# Designing a minibinder against an arginine-binding protein

A tyrosine on one strand of the target meets both the starting binder's extended segment and its second helix. The target is an ABC transporter arginine-binding protein from Pasteurellaceae, possibly a single domain; the binder has 64 residues. All structures and binding effects here are computed, not observed.

Target: MHKKTITFAMEPSYAPFETTNEKGEVIGFDVDIAKALCEELKATCEFKTQSFDSLIAGLKFKNFDAIISGMDITEARQKQVAFTNAYLENSVSYVAMKGKFTPETAKNVGVQNGTTFQQYLSKNAKQYNLKPYASLQSAVLDLKNGRVDMVFGDTPVLAEWLKTEKELDFVVKK

Starting binder: LEERFEHGIVFFNPNGRVLVYYLEPDEDEDDDEDDEELEEELELFLAFNRFVQENAEEFQEAFS

In silico complex, binder last:
């Protein structure tokens, strides 16, 4: 394979996997993997950024070569796209305002739209009213404002938010 | 069965042609631009998948 440039796409609001630095450059774990791939293949890496729920469509229109954006492997997605083997197994958690809710007392739970977290809770936790958000940032804002009781998602991503959101904490899982 | 949350790198798979080519080679068609592009996409996918397979444990450990 002698492709000279490989273009990856990602949603860059998902630290520590992908985010932007002060110069507007993408950084993070997924960016490091992509750069290591390009180095292995002696290719130049390029990065495009767009919303998560537009990534698969962009791939199908050939706007870029691949997606690396913390995207979970699912049977539904595999009907339209191919995945490599998994490069990371991730954990999931709930966050809430400190001391306010447990999984048993919560009713309204925020999730990012189009994610496996939305699908997981829809299937396995029908007691919750799921509130879809375009971004995790919007979900966290509503958590702080009391419009949702918890937010569910990738543990490392939520942990990154907790570094600055001192009024939030992980909720104990059963 | 426990559900798993596993990240993967994503490639286009039009009508399953990447997987079909990998498992059951296409009929012998005359070369055209589309056939060459498909072969390049397959080679890229296989190279990425090999790299991931070789390094997945290191990725998991580095992330910790």
């Amino acid at each position: 394979m002698h492709k000279k440039t490989i273009t990856f796409a990602m949603e860059p609001s998902y630290a520590p996997f992908e985010t932007t630095n002060e110069k507007g450059e993408v950084i993070g774990f997924d960016v490091d993997i992509a750069k290591a791939l390009c180095e292995e293949l002696k290719a130049t890496c390029e990065f495009k950024t767009q919303s998560f729920d537009s990534l698969i469509a962009g791939l199908k229109f050939k706007n870029f070569d691949a997606i690396i954006s913390g995207m979970d492997i699912t049977e539904a997605r595999q009907k339209q796209v191919a995945f490599t083997n998994a490069y990371l197994e991730n954990s999931v958690s709930y966050v809430a305002m400190k001391g306010k809710f447990t999984p048993e007392t919560a009713k309204n739970v925020g999730v990012q739209n189009g994610t496996t977290f939305q699908q997981y809770l829809s299937k396995n936790a029908k007691q919750y009213n799921l509130k879809p958000y375009a971004s995790l940032q919007s979900a966290v804002l509503d958590l702080k404002n009391g419009r949702v009781d918890m937010v569910f998602g990738d543990t490392p991503v939520l942990a990154e938010w907790l570094k600055t959101e001192k009024e939030l904490d992980f909720v104990v899982k059963k | 069965l426990e559900e798993r949350f596993e990240h993967g790198i994503v490639f286009f798979n039009p009508n399953g042609r990447v997987l079909v080519y990998y498992l059951e080679p296409d009929e012998d068609e005359d070369d055209d631009e589309d056939d060459e592009e498909l072969e390049e996409e397959l080679e890229l996918f296989l190279a990425f998948n090999r790299f991931v397979q070789e390094n997945a444990e290191e990725f998991q450990e580095a992330f910790s």

Each candidate modifies the working design, the best so far. Substituted residues belong to the binder, and their contact partners to the target.

## Glu6 to Met, Gly8 to Arg, Phe63 to Arg

Glu6 lies against Glu89, Gly8 bonds to Met71's backbone, and Phe63 packs among Pro16, Phe17, Phe29, Leu88 and Pro156. Does predicted affinity rise or fall?

Result: It falls. Met6 and Arg8 reach Asp72, but Arg63 loses both prolines. Placing charge in that nonpolar patch may be costly.

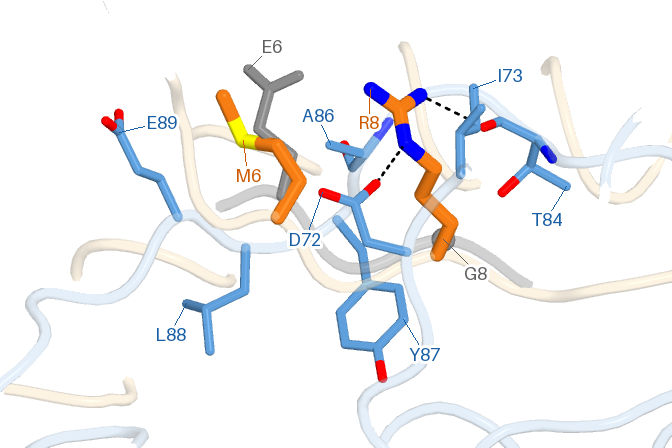
Gly8 to Arg and Glu6 to Met near target Asp72 (old side chains gray, new orange, target blue). The close-ups each come from a single predicted structure, whose polar contacts are dashed; only those that persist from model to model count as bonds in the text.

## Gln60 to Trp, Phe63 to Met

Helical Gln60 hydrogen-bonds to Glu89's backbone; Phe63 occupies the nonpolar patch. Would this swap improve predicted binding?

Result: No, a setback. No reliable pose emerges, so contacts cannot explain it.

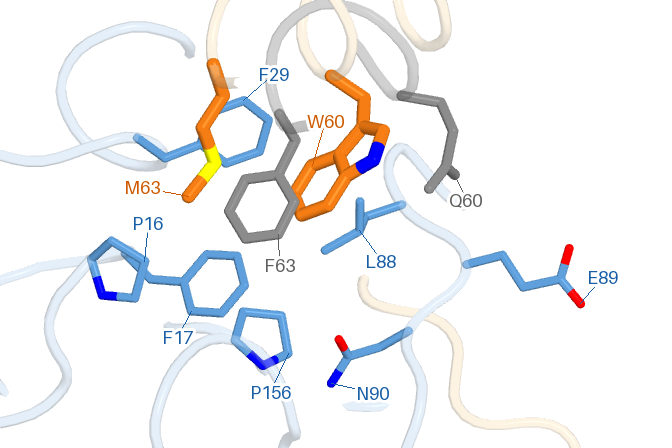
Gln60 to Trp and Phe63 to Met near target Glu89 and Phe17.

## His7 to Lys, Gln53 to Thr

Strand residue His7 touches Phe17, Gly70, Tyr87 and Asn90; Gln53 rests on Asn85. Should we expect improvement?

Result: Yes, a large predicted gain, and this becomes the working design. Lys7 forms salt bridges with Asp72 and Asp154, while Thr53 hydrogen-bonds to Asn85. Matching the acidic pair probably helps, though neither substitution is isolated.

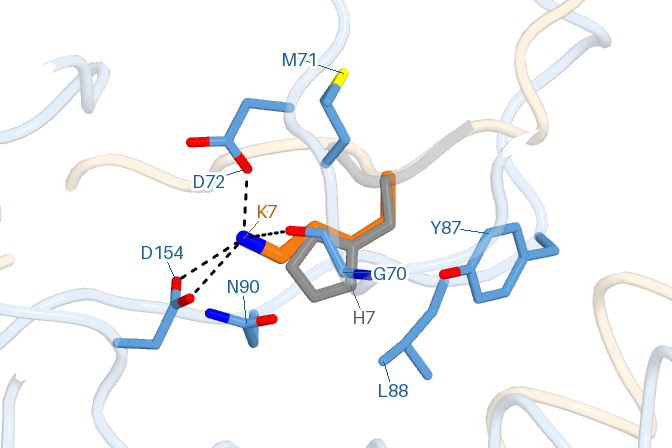
His7 to Lys near target Asp72 and Asp154.

## Leu44 to Phe, Phe45 to Tyr, Val52 to Ala

These helical residues touch Ile6, Ala82 through Thr84, and Tyr87, respectively. Claim: the candidate binds better. Agree or disagree?

Result: Disagree; predicted binding is worse. Phe44 shifts to Lys3, Tyr45 keeps only Phe83, and Ala52 merely grazes Tyr87, suggesting looser packing.

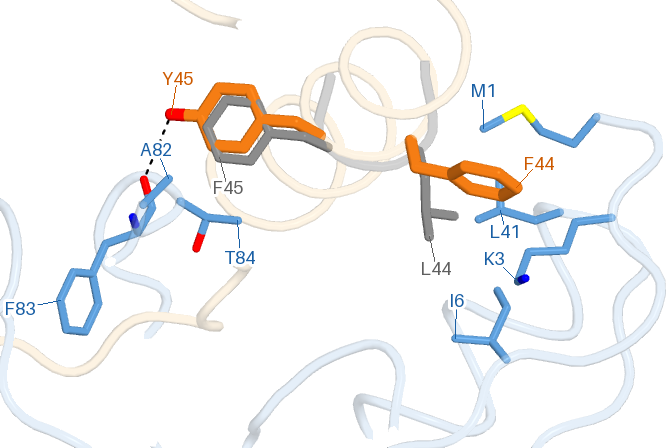
Phe45 to Tyr and Leu44 to Phe near target Phe83 and Lys3.

## Glu3 to Asp, Lys7 to Pro, Phe45 to Val

Glu3 hydrogen-bonds to Tyr120, Lys7 bridges the aspartates, and Phe45 covers Ala82 through Thr84. Improvement or liability?

Result: A severe predicted liability. Asp3 and Val45 largely disengage. Pro7 loses both salt bridges and, lacking an amide hydrogen, a backbone bond to Leu88. These losses probably compound.

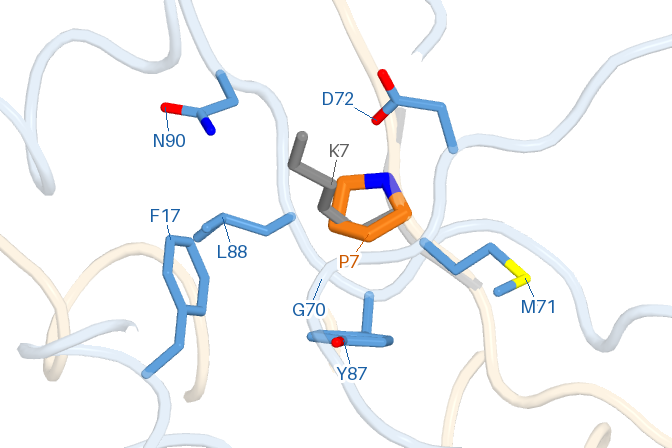
Lys7 to Pro near target Asp72 and Leu88.

## Glu2 to Leu, Glu3 to Pro, Phe12 to Arg

Among these loop residues, Glu2 has no steady partner, Glu3 touches Tyr120, and Phe12 contacts Leu59 and Lys60. Explain whether predicted affinity rises or falls.

Result: It rises, and all three carry forward. Leu2 packs against Val92, Tyr94 and Phe152, Pro3 against Val92 and Tyr120. Arg12 hydrogen-bonds to the Leu59 and Phe64 backbones. Nonpolar burial and the new bonds may both contribute.

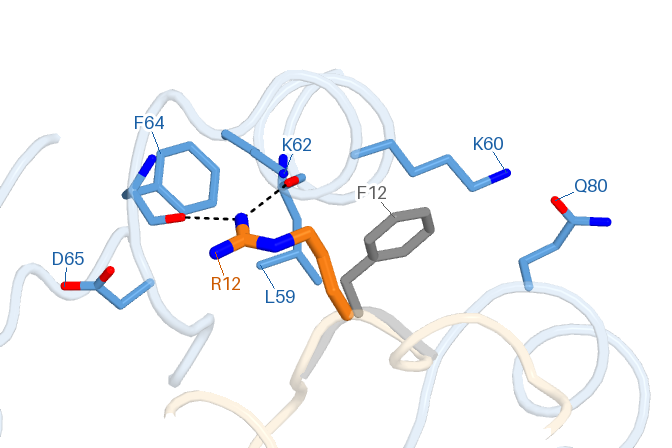
Phe12 to Arg near target Leu59 and Phe64.

## Glu6 to Pro, Gln60 to Asn

Glu6 sits beside like-charged Glu89, whose backbone Gln60 binds. Would this swap improve predicted binding?

Result: No, a setback. Pro6 retains the backbone bond to Ile73, while the shorter Asn60 switches to Tyr87's backbone. Losing the Glu89 bond may matter.

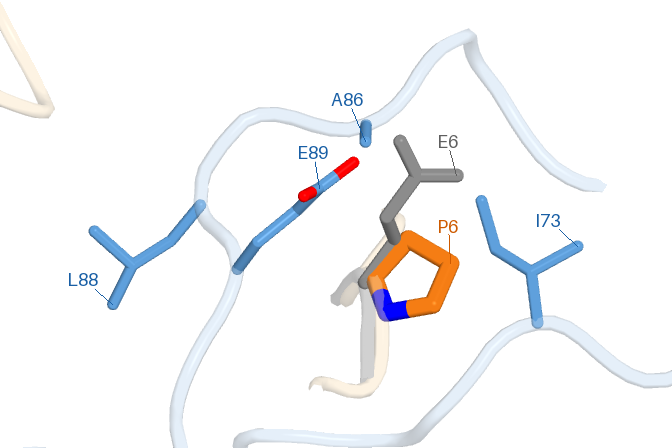
Glu6 to Pro near target Ile73 and Glu89.

## Leu1 to Gln, Glu43 to Arg, Phe63 to Met

Leu1 grazes Tyr120, Glu43 hydrogen-bonds to His2, and Phe63 fills its patch. Should we expect improvement?

Result: No, expect no meaningful change. Gln1 and Arg43 make little contact; Met63 keeps every partner except Pro156. Its apparent tolerance points to Trp60 in the earlier setback.

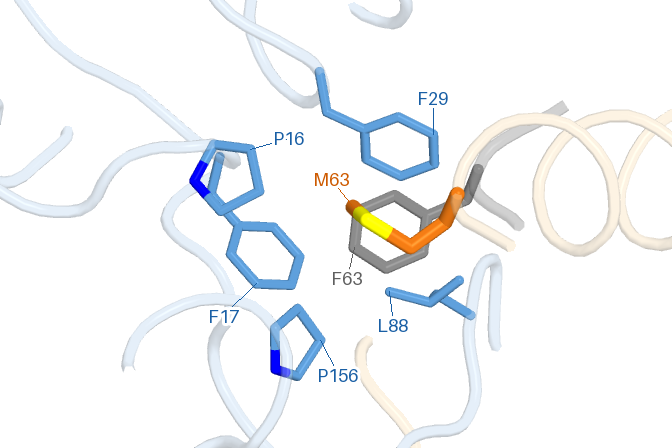
Phe63 to Met near target Phe17 and Pro156.

## Glu6 to Pro, Phe48 to Thr, Ala56 to Arg

Glu6 neighbors Glu89, Phe48 contacts Ile6, Phe8, Leu37 and Leu41, and Ala56 grazes Tyr87. Claim: the candidate binds better. Agree?

Result: Disagree; predictions are about equal. Thr48 touches only Leu37 and Thr84, but Arg56 bonds to Ala86's backbone, perhaps compensating. Pro6 appears tolerable, casting suspicion on Asn60 earlier.

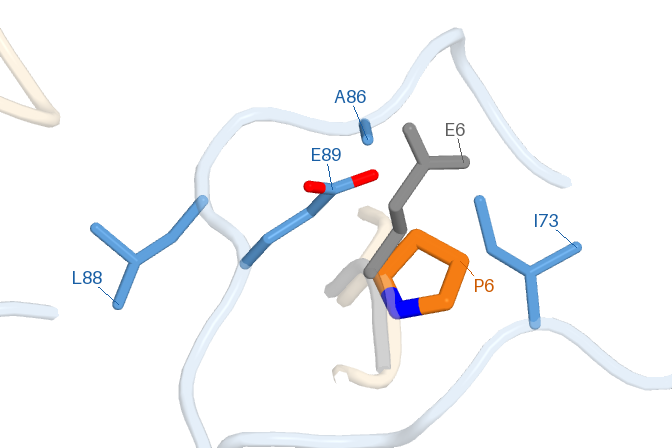
Glu6 to Pro near target Ile73 and Ala86.

## Phe11 to Met, Val52 to Trp

Loop residue Phe11 packs against Ala66 and Thr84, Val52 against Tyr87. Improvement or liability?

Result: A predicted liability. Met11 keeps only its backbone bond to Ala82. Trp52 adds Ile33 and Ala86, but binder Thr53 loses its Asn85 bond. Lost packing or crowding could be responsible.

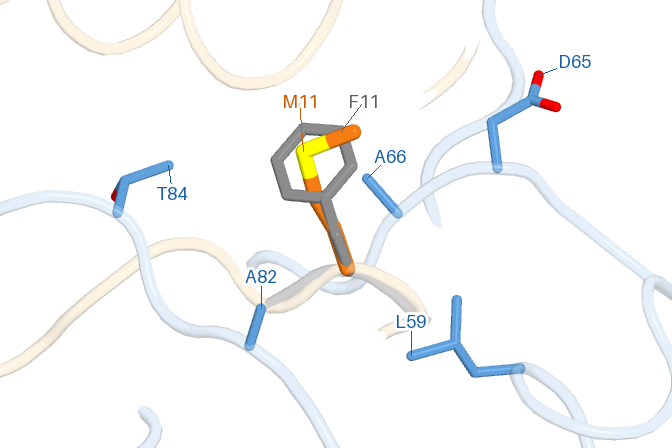
Phe11 to Met near target Ala66 and Thr84.

## Asn13 to Gln, Leu23 to Ala

Asn13 touches Val81; Leu23, in the first helix, has no steady partner. Does predicted affinity rise or fall?

Result: Neither; it is conserved. Gln13 reaches Gln78's backbone and Ala23 stays clear, suggesting both positions are peripheral.

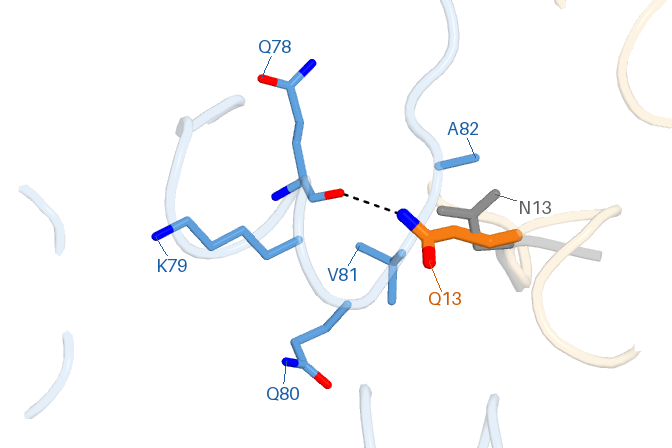
Asn13 to Gln near target Gln78 and Val81.

## Phe48 to Leu, Phe51 to Met

Both rings meet Leu37 on a target helix. Would this swap improve predicted binding?

Result: No, a lateral change. Leu48 loses Ile6 and Phe8, but both replacements contact Leu37 and Leu41. Aromatic rings seem optional here.

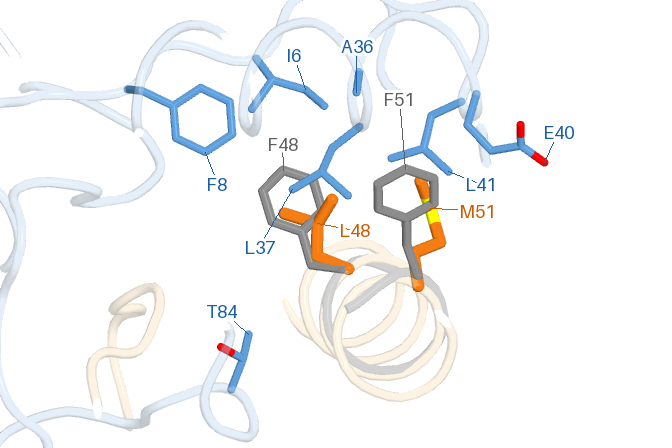
Phe48 to Leu and Phe51 to Met near target Leu37.

## Pro3 to Glu, Lys7 to Trp

Pro3 packs against Val92 and Tyr120; Lys7 pairs with Asp72 and Asp154. Should we expect improvement?

Result: No, expect a decline. Glu3 disengages. Trp7 touches more residues, including Tyr14, but cannot form salt bridges, so charge may matter more than bulk.

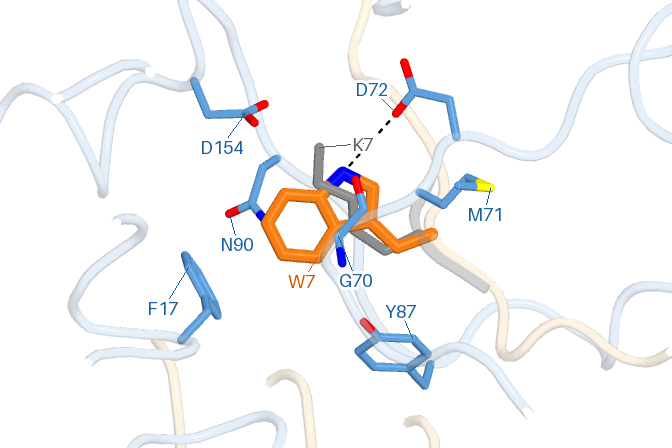
Lys7 to Trp near target Asp72 and Asp154.

## Glu43 to Phe, Ala47 to Phe

Glu43 bonds to His2; Ala47 touches Leu41. Claim: the candidate binds better. Agree?

Result: Disagree; predictions are about equal. Both rings contact Leu41 while binder Phe48 loses it, perhaps just redistributing the packing.

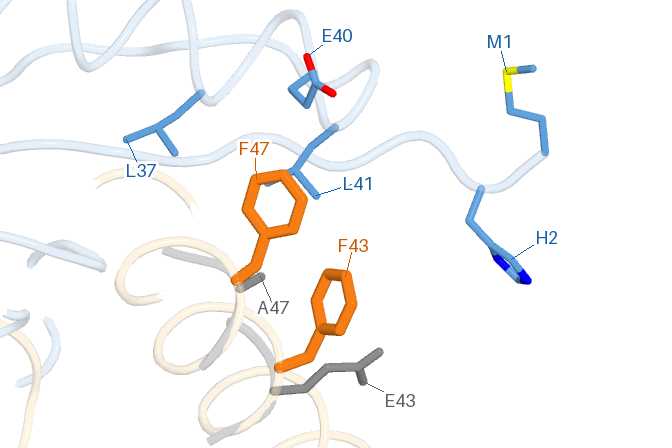
Glu43 to Phe and Ala47 to Phe near target Leu41.

## Glu6 to His, Val10 to Asp, Arg12 to Phe

Glu6 neighbors Glu89, Val10 nestles among Ile67, Met71, Val81 and Phe83, and Arg12 binds the target backbone. Improvement or liability?

Result: A predicted liability. His6 keeps similar contacts, Phe12 loses the hydrogen bonds, and Asp10 puts charge in a nonpolar pocket, a likely penalty.

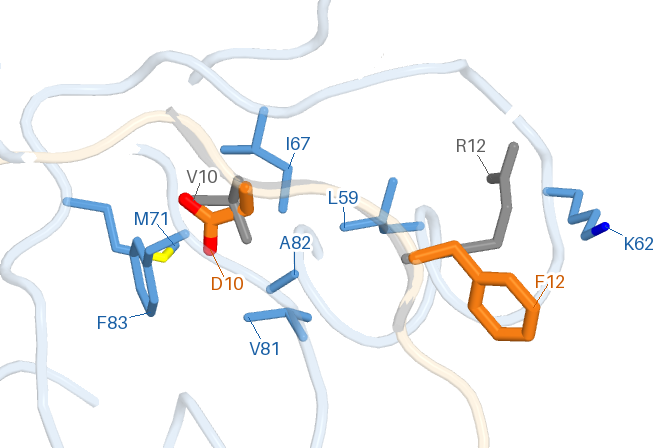
Val10 to Asp and Arg12 to Phe near target Ile67 and Leu59.

## Arg4 to Gln, Asn13 to Arg, Glu37 to Gly

Arg4 and Glu37 form salt bridges with Glu89 and Lys62, respectively; Asn13 touches Val81. Does predicted affinity rise or fall?

Result: Neither; it holds. Both bridges vanish, while Arg13 bonds to Lys79's backbone. The bridges may contribute little, or Arg13 may compensate.

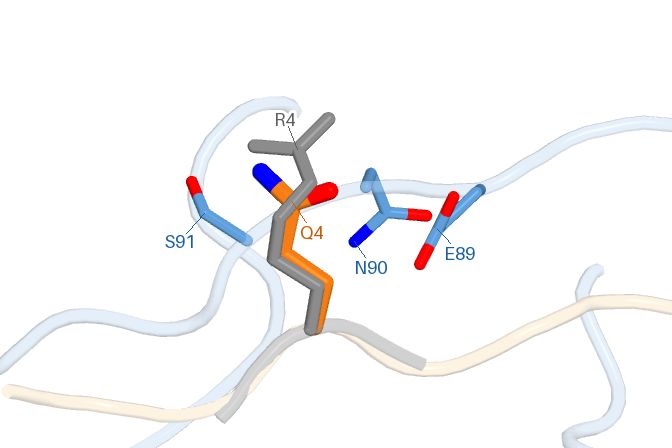
Arg4 to Gln near target Glu89.

## Phe11 to His, Glu36 to Asp, Phe45 to His

Both phenylalanines pack against Thr84; Glu36 has no steady partner. Would this swap improve predicted binding?

Result: No, a major setback. The pose changes: His11 moves to Val92 and Tyr120, while Asp36 and His45 lack steady contacts. The nonpolar rings may help hold the original arrangement.

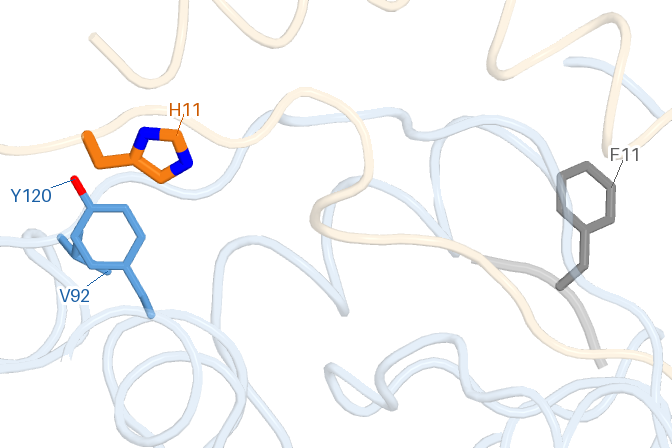
Phe11 to His near target Val92 and Tyr120, with the old binder overlaid on the new pose.

## Phe48 to His, Thr53 to Asn

Phe48 covers Ile6, Phe8, Leu37 and Leu41; Thr53 bonds to Asn85. Should we expect improvement?

Result: No, expect little change. His48 loses only Leu41 and Asn53 keeps the bond, so both seem adequate substitutes.

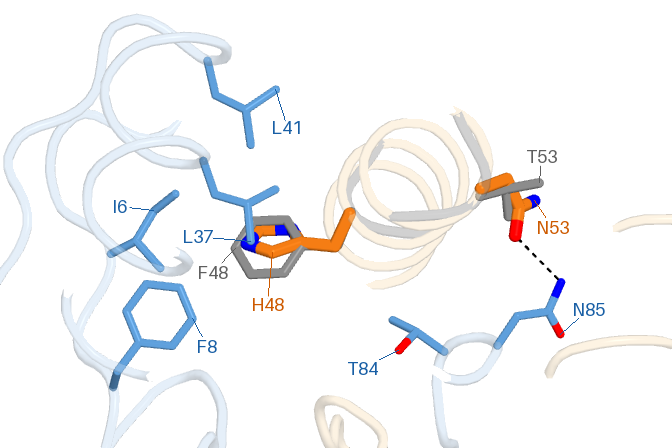
Phe48 to His and Thr53 to Asn near target Leu37 and Asn85.

## Leu1 to Phe, Phe59 to Met, Phe63 to Tyr

Leu1 grazes Tyr120, Phe59 contacts Ile33 and Tyr87, and Phe63 fills its patch. Claim: the candidate binds better. Agree?

Result: Disagree; predicted binding is worse. Phe1 and Met59 keep their partners, but Tyr63 loses Pro16 and Phe17. Its hydroxyl may suit the patch poorly.

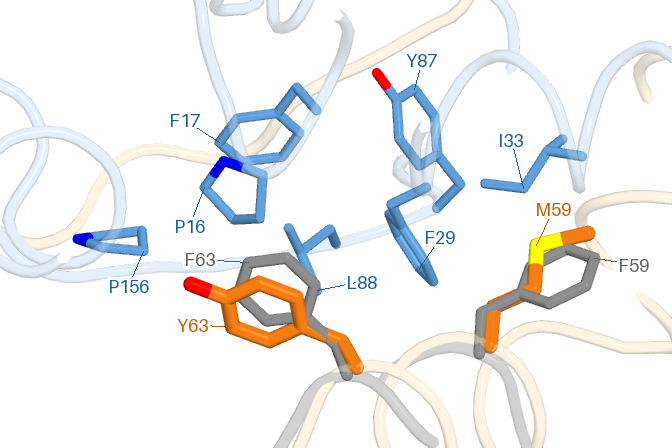
Phe63 to Tyr and Phe59 to Met near target Phe17 and Ile33.

## What this target wants

The best design carries Glu2 to Leu, Glu3 to Pro, His7 to Lys, Phe12 to Arg and Gln53 to Thr. It is predicted to bind far better than the start, with a confidently modelled interface.

Final binder: LLPRFEKGIVFRNPNGRVLVYYLEPDEDEDDDEDDEELEEELELFLAFNRFVTENAEEFQEAFS

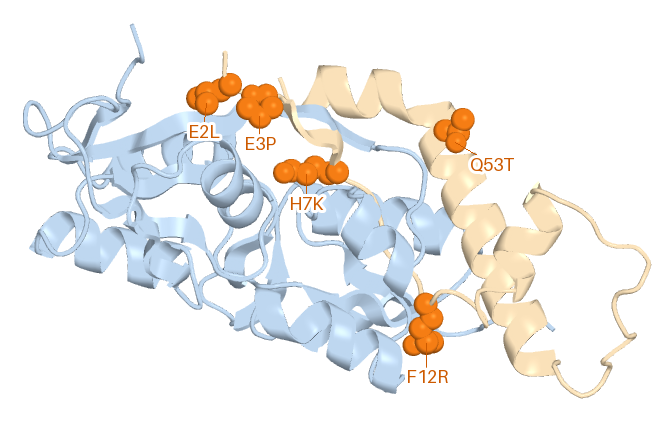
The final complex, with target pale blue, binder pale orange and substituted side chains as orange spheres.

Substitutions come in groups, so individual roles remain inferences. The predictions favor an extended segment bonded to the target's backbone, with binder Lys7 meeting target Asp72 and Asp154. Around it, they favor nonpolar binder residues at 2, 3 and 10, phenylalanine at 11, and arginine at 12.

On the binder's second helix, they favor Phe45, Val52 against target Tyr87, Gln60 reaching target Glu89, a small hydrogen-bonding residue at 53, and Phe or Met at 63. Binder positions 13, 43 and 48 appear permissive. The predictions argue against removing the charge at 7, adding charge at 10 or 63, and replacing the phenylalanines at 11 and 45.